# Editing an antibody Fv against SWC7

The target is SWR1-complex protein 7 (SWC7) from *Kluyveromyces lactis*.

Target sequence: MSTQNDSIALLLLQITLYHQQELAHADSSLSLDELLVEPIVDNTVVEKFTSHSMVQIYAPELAPLNIRSIKGLISDLFTNTNIQEPKNLITLANHYYSERLNYLQEEKIPELIQQMKDEYRKLAE

Starting Fv, with heavy and light chains each numbered sequentially: VH: EVQLVESGGGLVQPGGSLRLSCAASGFTFSSYNMNWVRQAPGKGLEWVSYISTDSEYIYYADSVKGRFTISRDNAKNSLSLQMNSLRDEDTAVYYCARDSTKVTGWLQEYYGMDVWGQGTTVTVSS VL: DIQMTQSPSSVSASVGDRVTITCRASQGIRSWLAWYQQKPGKAPKFLIYKASSLQSGVPSRFSGSGSGTDFTLTISSLQPEDFATYYCQQSHEYPLTFGGGTKVEIK

This is the structural model for those sequences.
Amino acid sequence: MSTQNDSIALLLLQITLYHQQELAHADSSLSLDELLVEPIVDNTVVEKFTSHSMVQIYAPELAPLNIRSIKGLISDLFTNTNIQEPKNLITLANHYYSERLNYLQEEKIPELIQQMKDEYRKLAE
Amino acid sequence: EVQLVESGGGLVQPGGSLRLSCAASGFTFSSYNMNWVRQAPGKGLEWVSYISTDSEYIYYADSVKGRFTISRDNAKNSLSLQMNSLRDEDTAVYYCARDSTKVTGWLQEYYGMDVWGQGTTVTVSS
Amino acid sequence: DIQMTQSPSSVSASVGDRVTITCRASQGIRSWLAWYQQKPGKAPKFLIYKASSLQSGVPSRFSGSGSGTDFTLTISSLQPEDFATYYCQQSHEYPLTFGGGTKVEIK
């Protein structure tokens, strides 16, 4: 899966996770702990995801997807993501966030680390 | 200075309509969820309605559902409350209040309403 | 809906007294409780969030405690400017609900 696919996966997970928290906050019969494992995916999730600029720019083939297809993408994330922790929206989001950070570390962090070393040397003087 | 200023209150007969406005200044309005809270004369505070930053999440107290409509215009830094089919029990001071819920990591933290306007008075009377 | 029960409904106290106000939620709300001060003719003022954290600019004589269902606001040494009605409010779920208020009067 490409680094763009990891960013799109994280976006979908972020939108879905925020939605579950709003639903549980608005309706006491809904348990957030249960929703984290079996999220409610409705038109709000679909519209926020498919209309998002990241999808429009980097994954335009996903923009016309309907609610059944978006549910399928989320199910695929649960099925196909290999992590040790019990799978839920939070542990999946942590995984894709870490994958994105690791990618950025290969390209941009070496320059920042050198900058920090220079700053620490100046403070020790 | 962070400010919320309500307007649009007045005297109206039962069954009438009124639109309240709230002007925000001194902060990034589009970054905050917003509430309306009312207080009947001599009574306590009653939450009325909530709207998220992007207007995708909107909630109402049962007492006003179907009669009141909350909205916001982030370009104009304004919050509105359209009140229809007004009743005597809607008589109150109406406050615009900034919600201070924050996201920490992936989860929301619910703090309350940290900035309030001075209120606008709605009187529903024959 | 979560009912918030505040007690006492009023208290008369002298300057310098310790005043304690309690707030009870009908269901667990974790620490998602706020306290407000309201003076006659004025908007509420945000005092405490997350049950025990003081809002910026609030005097240190105010403190909050509790979690779950039972919460307390304490004024350690009452001052003349503390004449007000105090409200608790849960932010755990909608509808957001307030306690009935506690009026603090200086005697």
């Amino acid at each position: 899966m490409s680094t763009q696919n990891d960013s799109i996966a994280l976006l979908l997970l972020q939108i879905t996770l925020y939605h579950q928290q709003e639903l549980a906050h608005a309706d006491s019969s809904l348990s957030l702990d249960e929703l984290l494992v079996e999220p409610i995916v409705d038109n709000t999730v679909v519209e926020k995801f498919t209309s998002h600029s990241m999808v429009q720019i980097y994954a335009p083939e996903l923009a016309p997807l309907n609610i059944r297809s978006i549910k399928g993408l989320i199910s695929d994330l649960f099925t196909n993501t290999n992590i040790q922790e019990p799978k839920n929206l939070i542990t999946l989001a942590n995984h894709y966030y870490s994958e994105r950070l690791n990618y950025l570390q290969e390209e941009k962090i070496p320059e920042l680390i050198q900058q920090m070393k220079d700053e620490y040397r100046k403070l020790a003087e | 200075e962070v400010q919320l200023v309500e307007s649009g209150g007045g005297l109206v007969q039962p069954g009438g309509s009124l639109r309240l406005s709230c002007a925000a200044s001194g902060f990034t309005f589009s970054s905050y969820n917003m509430n309306w809270v009312r207080q009947a004369p001599g009574k306590g505070l009653e939450w009325v309605s909530y709207i998220s930053t992007d207007s995708e999440y909107i909630y109402y107290a049962d007492s006003v559902k179907g009669r009141f409509t909350i909205s916001r215009d982030n370009a104009k830094n304004s919050l509105s409350l359209q009140m229809n089919s007004l009743r005597d029990e809607d008589t109150a001071v109406y406050y615009c209040a900034r919600d201070s819920t924050k996201v920490t990591g992936w989860l929301q933290e619910y703090y309350g309403m940290d900035v309030w306007g001075q209120g606008t008075t709605v009187t529903v009377s024959s | 809906d979560i009912q918030m029960t505040q007690s006492p409904s009023s208290v008369s106290a002298s300057v310098g007294d310790r005043v304690t106000i309690t707030c009870r939620a009908s269901q667990g709300i974790r620490s998602w409780l706020a306290w407000y001060q309201q003076k006659p003719g004025k908007a509420p003022k945000f005092l405490i969030y997350k049950a025990s954290s003081l809002q910026s600019g609030v005097p240190s004589r105010f403190s909050g405690s509790g979690s779950g269902t039972d919460f307390t606001l304490t004024i350690s040494s009452l001052q003349p400017e503390d004449f007000a009605t105090y409200y608790c409010q849960q932010s755990h779920e909608y509808p957001l609900t307030f306690g009935g208020g506690t009026k603090v009067e200086i005697k």

Every structure and every effect on binding described here is a computed prediction, not a measurement.

## Trial 1: heavy Y110N

Heavy Y110, in CDR-H3, rests against target H25. What happens when a small, polar asparagine replaces its ring?

Result: A large predicted loss. The model no longer places the antibody with confidence, which suggests that the aromatic contact with target H25 is an important support.

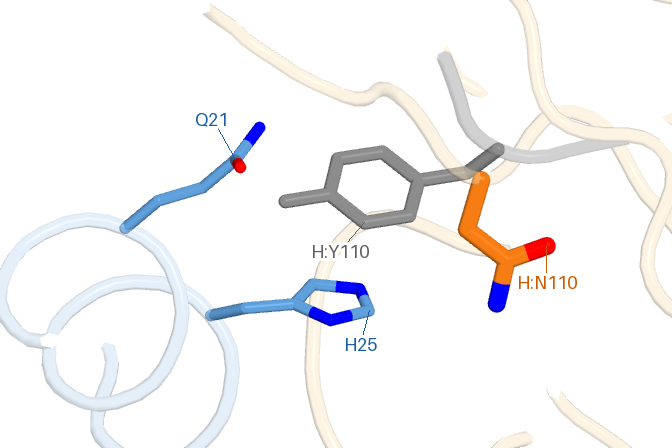
Heavy Y110N near target Q21 and H25, with the old side chain gray, the new one orange and target residues blue. The close-ups each come from a single predicted structure, whose polar contacts are dashed; a bond that most other predictions lack is treated as absent in the text.

## Trial 2: light Y94N

Light Y94, in CDR-L3, lies against target H25 and A26, and its backbone hydrogen-bonds to that of H25. How does asparagine fare here?

Result: The predicted loss is large, and no reliable pose emerges. Either the missing ring or the added amide could be responsible.

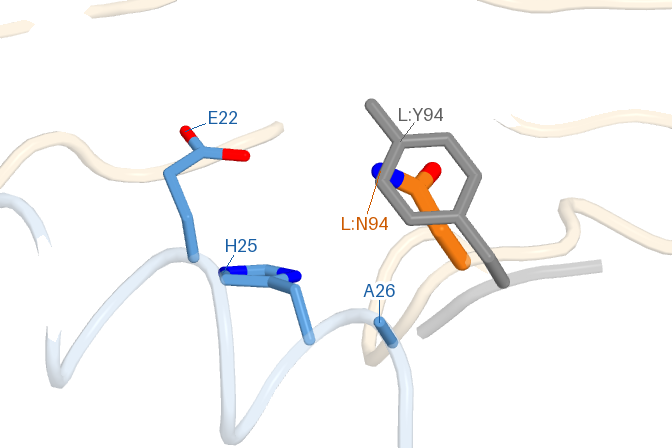
Light Y94N with target E22, H25 and A26.

## Trial 3: heavy E56D and Y110W

Heavy E56, in CDR-H2, sits near the similarly charged target E47, while heavy Y110 touches target H25. What do a shorter acid and a larger ring do together?

Result: A predicted gain, and both edits are carried forward. Heavy D56 forms a salt bridge with target K48, and heavy W110 adds a hydrogen bond to its contact with target H25. Trading repulsion for attraction may help, as may the indole, but their contributions cannot be separated.

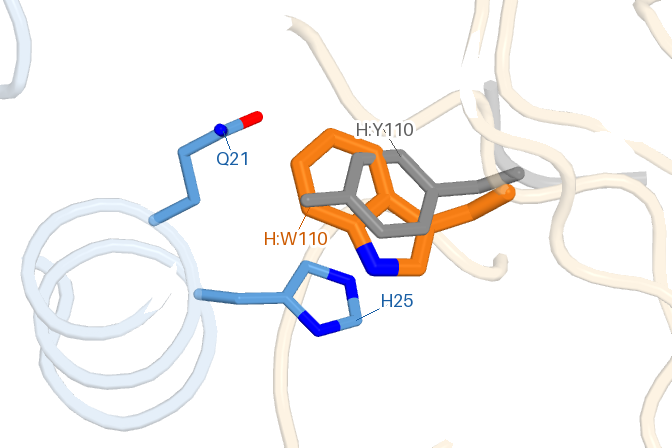
Heavy Y110W with target Q21 and H25.

## Trial 4: heavy Y57I

Heavy Y57, in CDR-H2, nestles among target Y18, H19, E22 and T44 and hydrogen-bonds to H19. What if isoleucine takes its place?

Result: The edit brings a large predicted loss against the best design so far, and the pose becomes uncertain. Isoleucine is hydrophobic, but probably cannot replace a broad ring tipped with a hydroxyl.

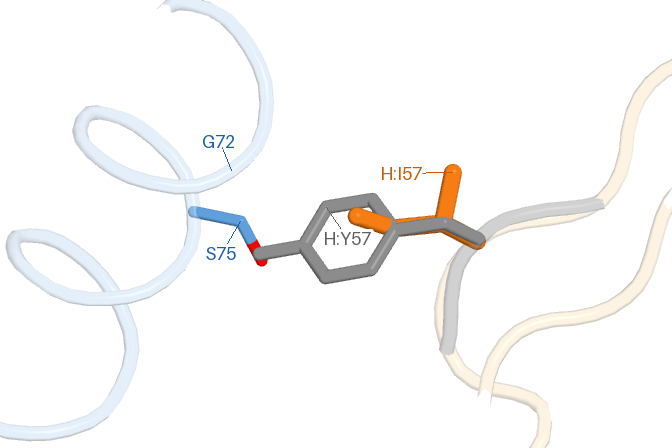
Heavy Y57I, with the old binder overlaid on the new pose and target G72 and S75 drawn.

## Trial 5: light Y94A

Light Y94 meets target H25 and A26 and shares a backbone hydrogen bond with H25. What follows from trimming it to alanine?

Result: Predicted binding is about unchanged, so tyrosine stays. Light A94 loses the packing but keeps the backbone bond, and heavy Y59 gains hydrogen bonds to target E22. The ring therefore seems dispensable, and asparagine's loss more likely reflects something it introduces, perhaps a disturbance of the backbone pairing.

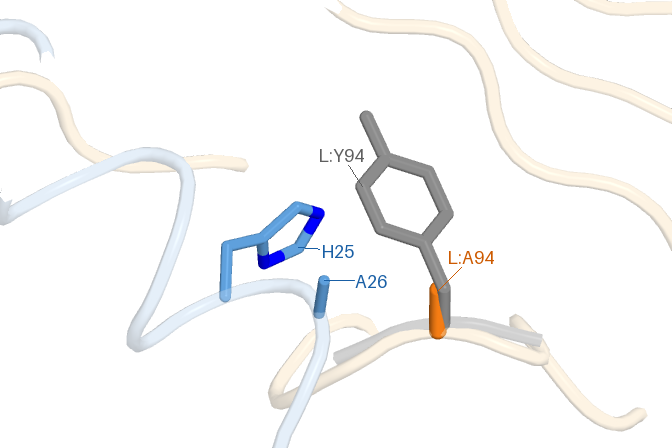
Light Y94A with target H25 and A26.

## Trial 6: heavy S52Q

Heavy S52, in CDR-H2, makes no consistent contact with the target. What does the longer reach of glutamine do?

Result: There is little predicted change, and the edit is set aside. Heavy Q52 touches target Y18, heavy Y59 hydrogen-bonds to target E22, and light E93 engages target H25. Extra contacts alone evidently do not guarantee a gain.

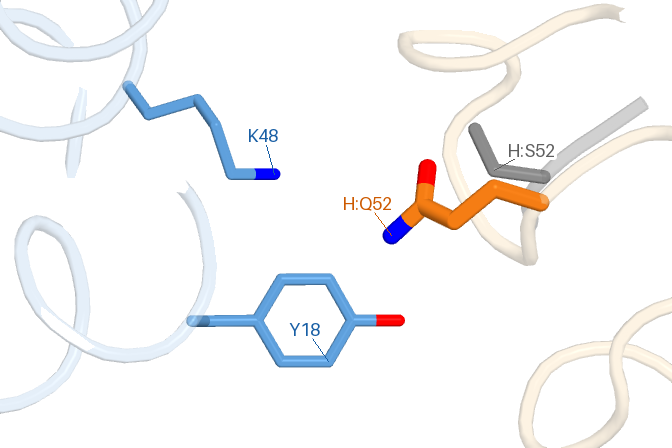
Heavy S52Q with target Y18 and K48.

## Trial 7: heavy Y59K

Heavy Y59, also in CDR-H2, leans on target A26. How does a positively charged lysine fare here, near the acidic target E22?

Result: A large loss is predicted, with no dependable pose to inspect. Any attraction to the acid apparently fails to compensate for exchanging a rigid ring for a flexible chain.

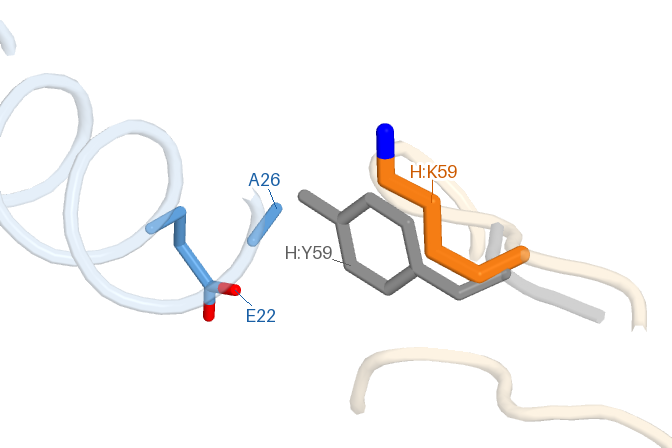
Heavy Y59K with target E22 and A26.

## Trial 8: heavy S52H

Heavy S52 still lacks a steady partner on the target. What happens with histidine?

Result: This gives a predicted gain and joins the best design so far. Heavy H52 both touches and hydrogen-bonds to target Y18 and E22. Heavy Y59 and light Y94 also gain bonds to E22, although Y59 leaves target A26. A compact polar ring may organize this network in a way that short serine and flexible glutamine do not.

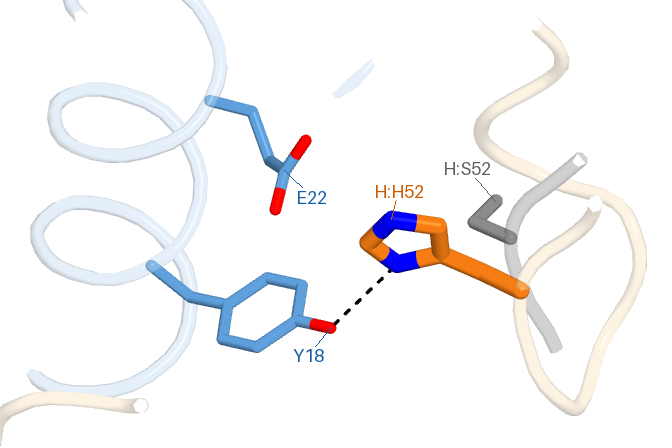
Heavy S52H with target Y18 and E22.

## Trial 9: light E93N

Light E93, in CDR-L3, only grazes target H25 and S28. What comes of swapping its acid for a shorter, neutral amide?

Result: The prediction holds level, and glutamate remains. Light N93 hydrogen-bonds to the backbone of target A24 and H25, and heavy W110 bonds to H25. These bonds may merely replace ones made to water.

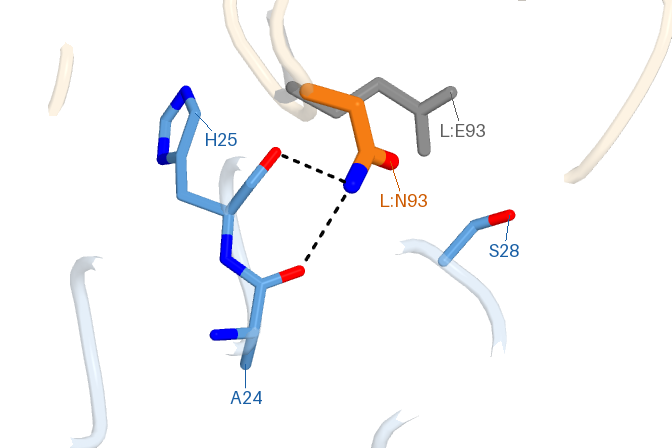
Light E93N with target A24, H25 and S28.

## Trial 10: light E93Y

Starting from the same faint contact between light E93 and target H25 and S28, what does an aromatic ring do?

Result: Neither a gain nor a loss is predicted, so the edit is dropped. Light Y93 settles against both residues. Heavy Q108 and W110 add contacts with target Q21 while heavy W106 loses target L17, so the changes may offset one another.

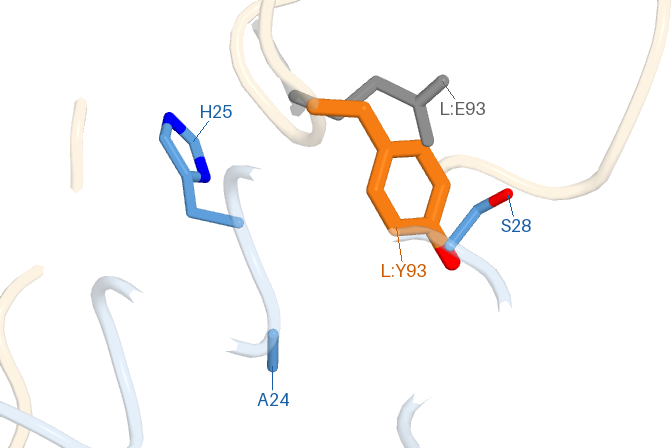
Light E93Y with target A24, H25 and S28.

## Trial 11: light E93R

Light E93 carries a negative charge as it brushes target H25 and S28. What if arginine reverses that charge?

Result: The model predicts a gain, and the edit is kept. Light R93 hydrogen-bonds to the backbone of target A24 and lies against target S28. Asparagine and tyrosine each make one of these contacts without benefit, so the combination or the charge may matter. Target D27 is nearby, although no salt bridge appears.

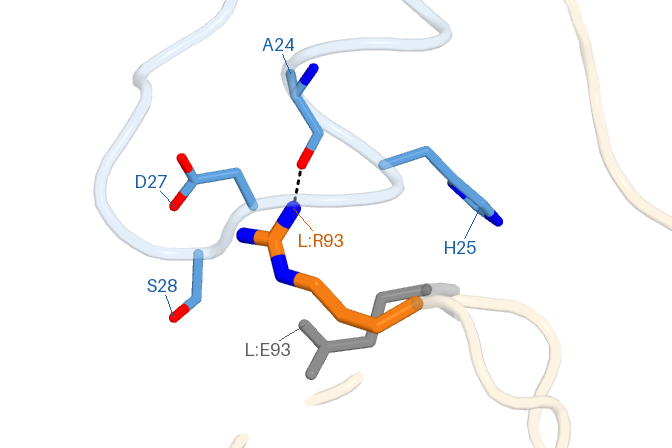
Light E93R with target A24, H25, D27 and S28.

## Trial 12: light L96F

Light L96, in CDR-L3, has no lasting contact with the target. How does the bulkier phenylalanine fare?

Result: Predicted binding stays much the same, and leucine is retained. Light F96 reaches target H25, and contacts form elsewhere, but heavy W106, heavy Q108 and light S91 each lose a hydrogen bond. The added packing seems to come at the expense of polar contacts.

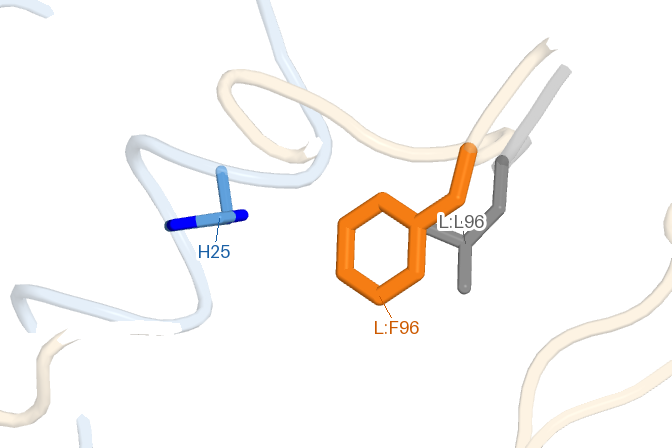
Light L96F with target H25.

## Trial 13: light Y94W

Light Y94 now hydrogen-bonds to target E22, besides its backbone bond to target H25 and its packing against H25 and A26. What does tryptophan do here?

Result: It causes a large predicted loss. Light W94 keeps the H25 and A26 contacts and adds a bond to H25, but gives up E22. Heavy H52 also loses target E22, and heavy Y57 loses target T44. Since alanine is tolerated in an earlier design, the likely problem is bulk that disturbs neighboring residues.

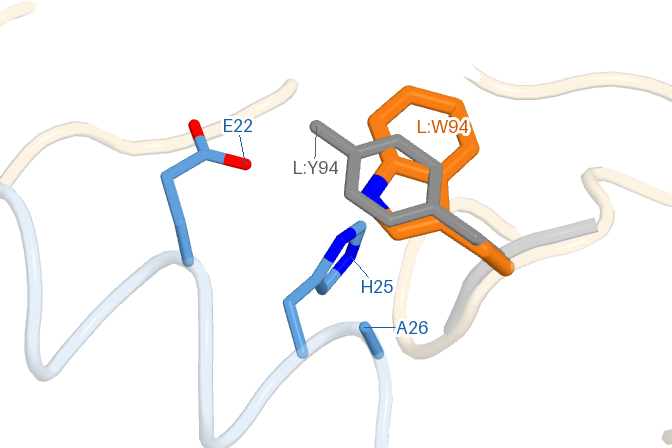
Light Y94W with target E22, H25 and A26.

## Trial 14: light L96Y

Light L96 remains without a regular target contact. What happens with tyrosine, which is phenylalanine plus a hydroxyl?

Result: A predicted gain follows, and the edit is adopted. Light Y96 rests against target H25 and hydrogen-bonds to it, without the losses seen with phenylalanine. That comparison points to the hydroxyl as the useful addition.

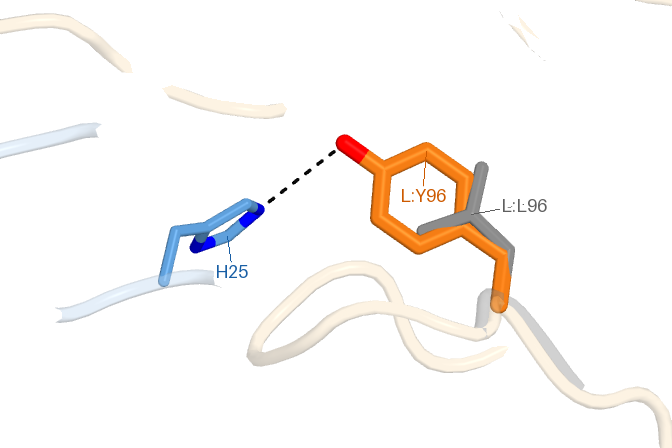
Light L96Y with target H25.

## The best design and what SWC7 wants

The best design overall comes from trial 14 and carries heavy S52H, E56D and Y110W with light E93R and L96Y. It shows a large predicted gain over the start and a confidently modelled interface.

Final sequence: VH: EVQLVESGGGLVQPGGSLRLSCAASGFTFSSYNMNWVRQAPGKGLEWVSYIHTDSDYIYYADSVKGRFTISRDNAKNSLSLQMNSLRDEDTAVYYCARDSTKVTGWLQEWYGMDVWGQGTTVTVSS VL: DIQMTQSPSSVSASVGDRVTITCRASQGIRSWLAWYQQKPGKAPKFLIYKASSLQSGVPSRFSGSGSGTDFTLTISSLQPEDFATYYCQQSHRYPYTFGGGTKVEIK

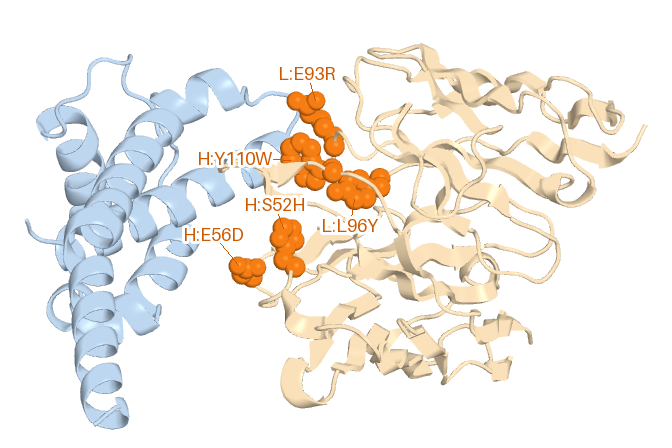
The whole final complex, with the target pale blue, the binder pale orange and side chains that differ from the start as orange spheres.

The predictions favor surrounding target H25 with aromatic side chains able to hydrogen-bond, as heavy W110 and light Y96 are, while preserving backbone bonds from light S91, H92 and Y94. Beside them, arginine is the preferred residue of those tried at light 93.

Around target Y18 and E22, they favor polar rings: histidine at heavy 52 and tyrosine at heavy 57 and 59. Aspartate at heavy 56 pairs with target K48, though its effect is never isolated. Heavy W106 covers target L10, Q14, L17, A93 and Y97, and heavy L107 and Q108 engage target Q21, but no trial tests these positions.

The predictions argue against asparagine at heavy 110, isoleucine at heavy 57 and lysine at heavy 59, each of which removes a ring. Light 94 tolerates alanine where tested, but disfavors asparagine and tryptophan. Across the site, a new contact seems most useful when it leaves the neighboring hydrogen bonds intact.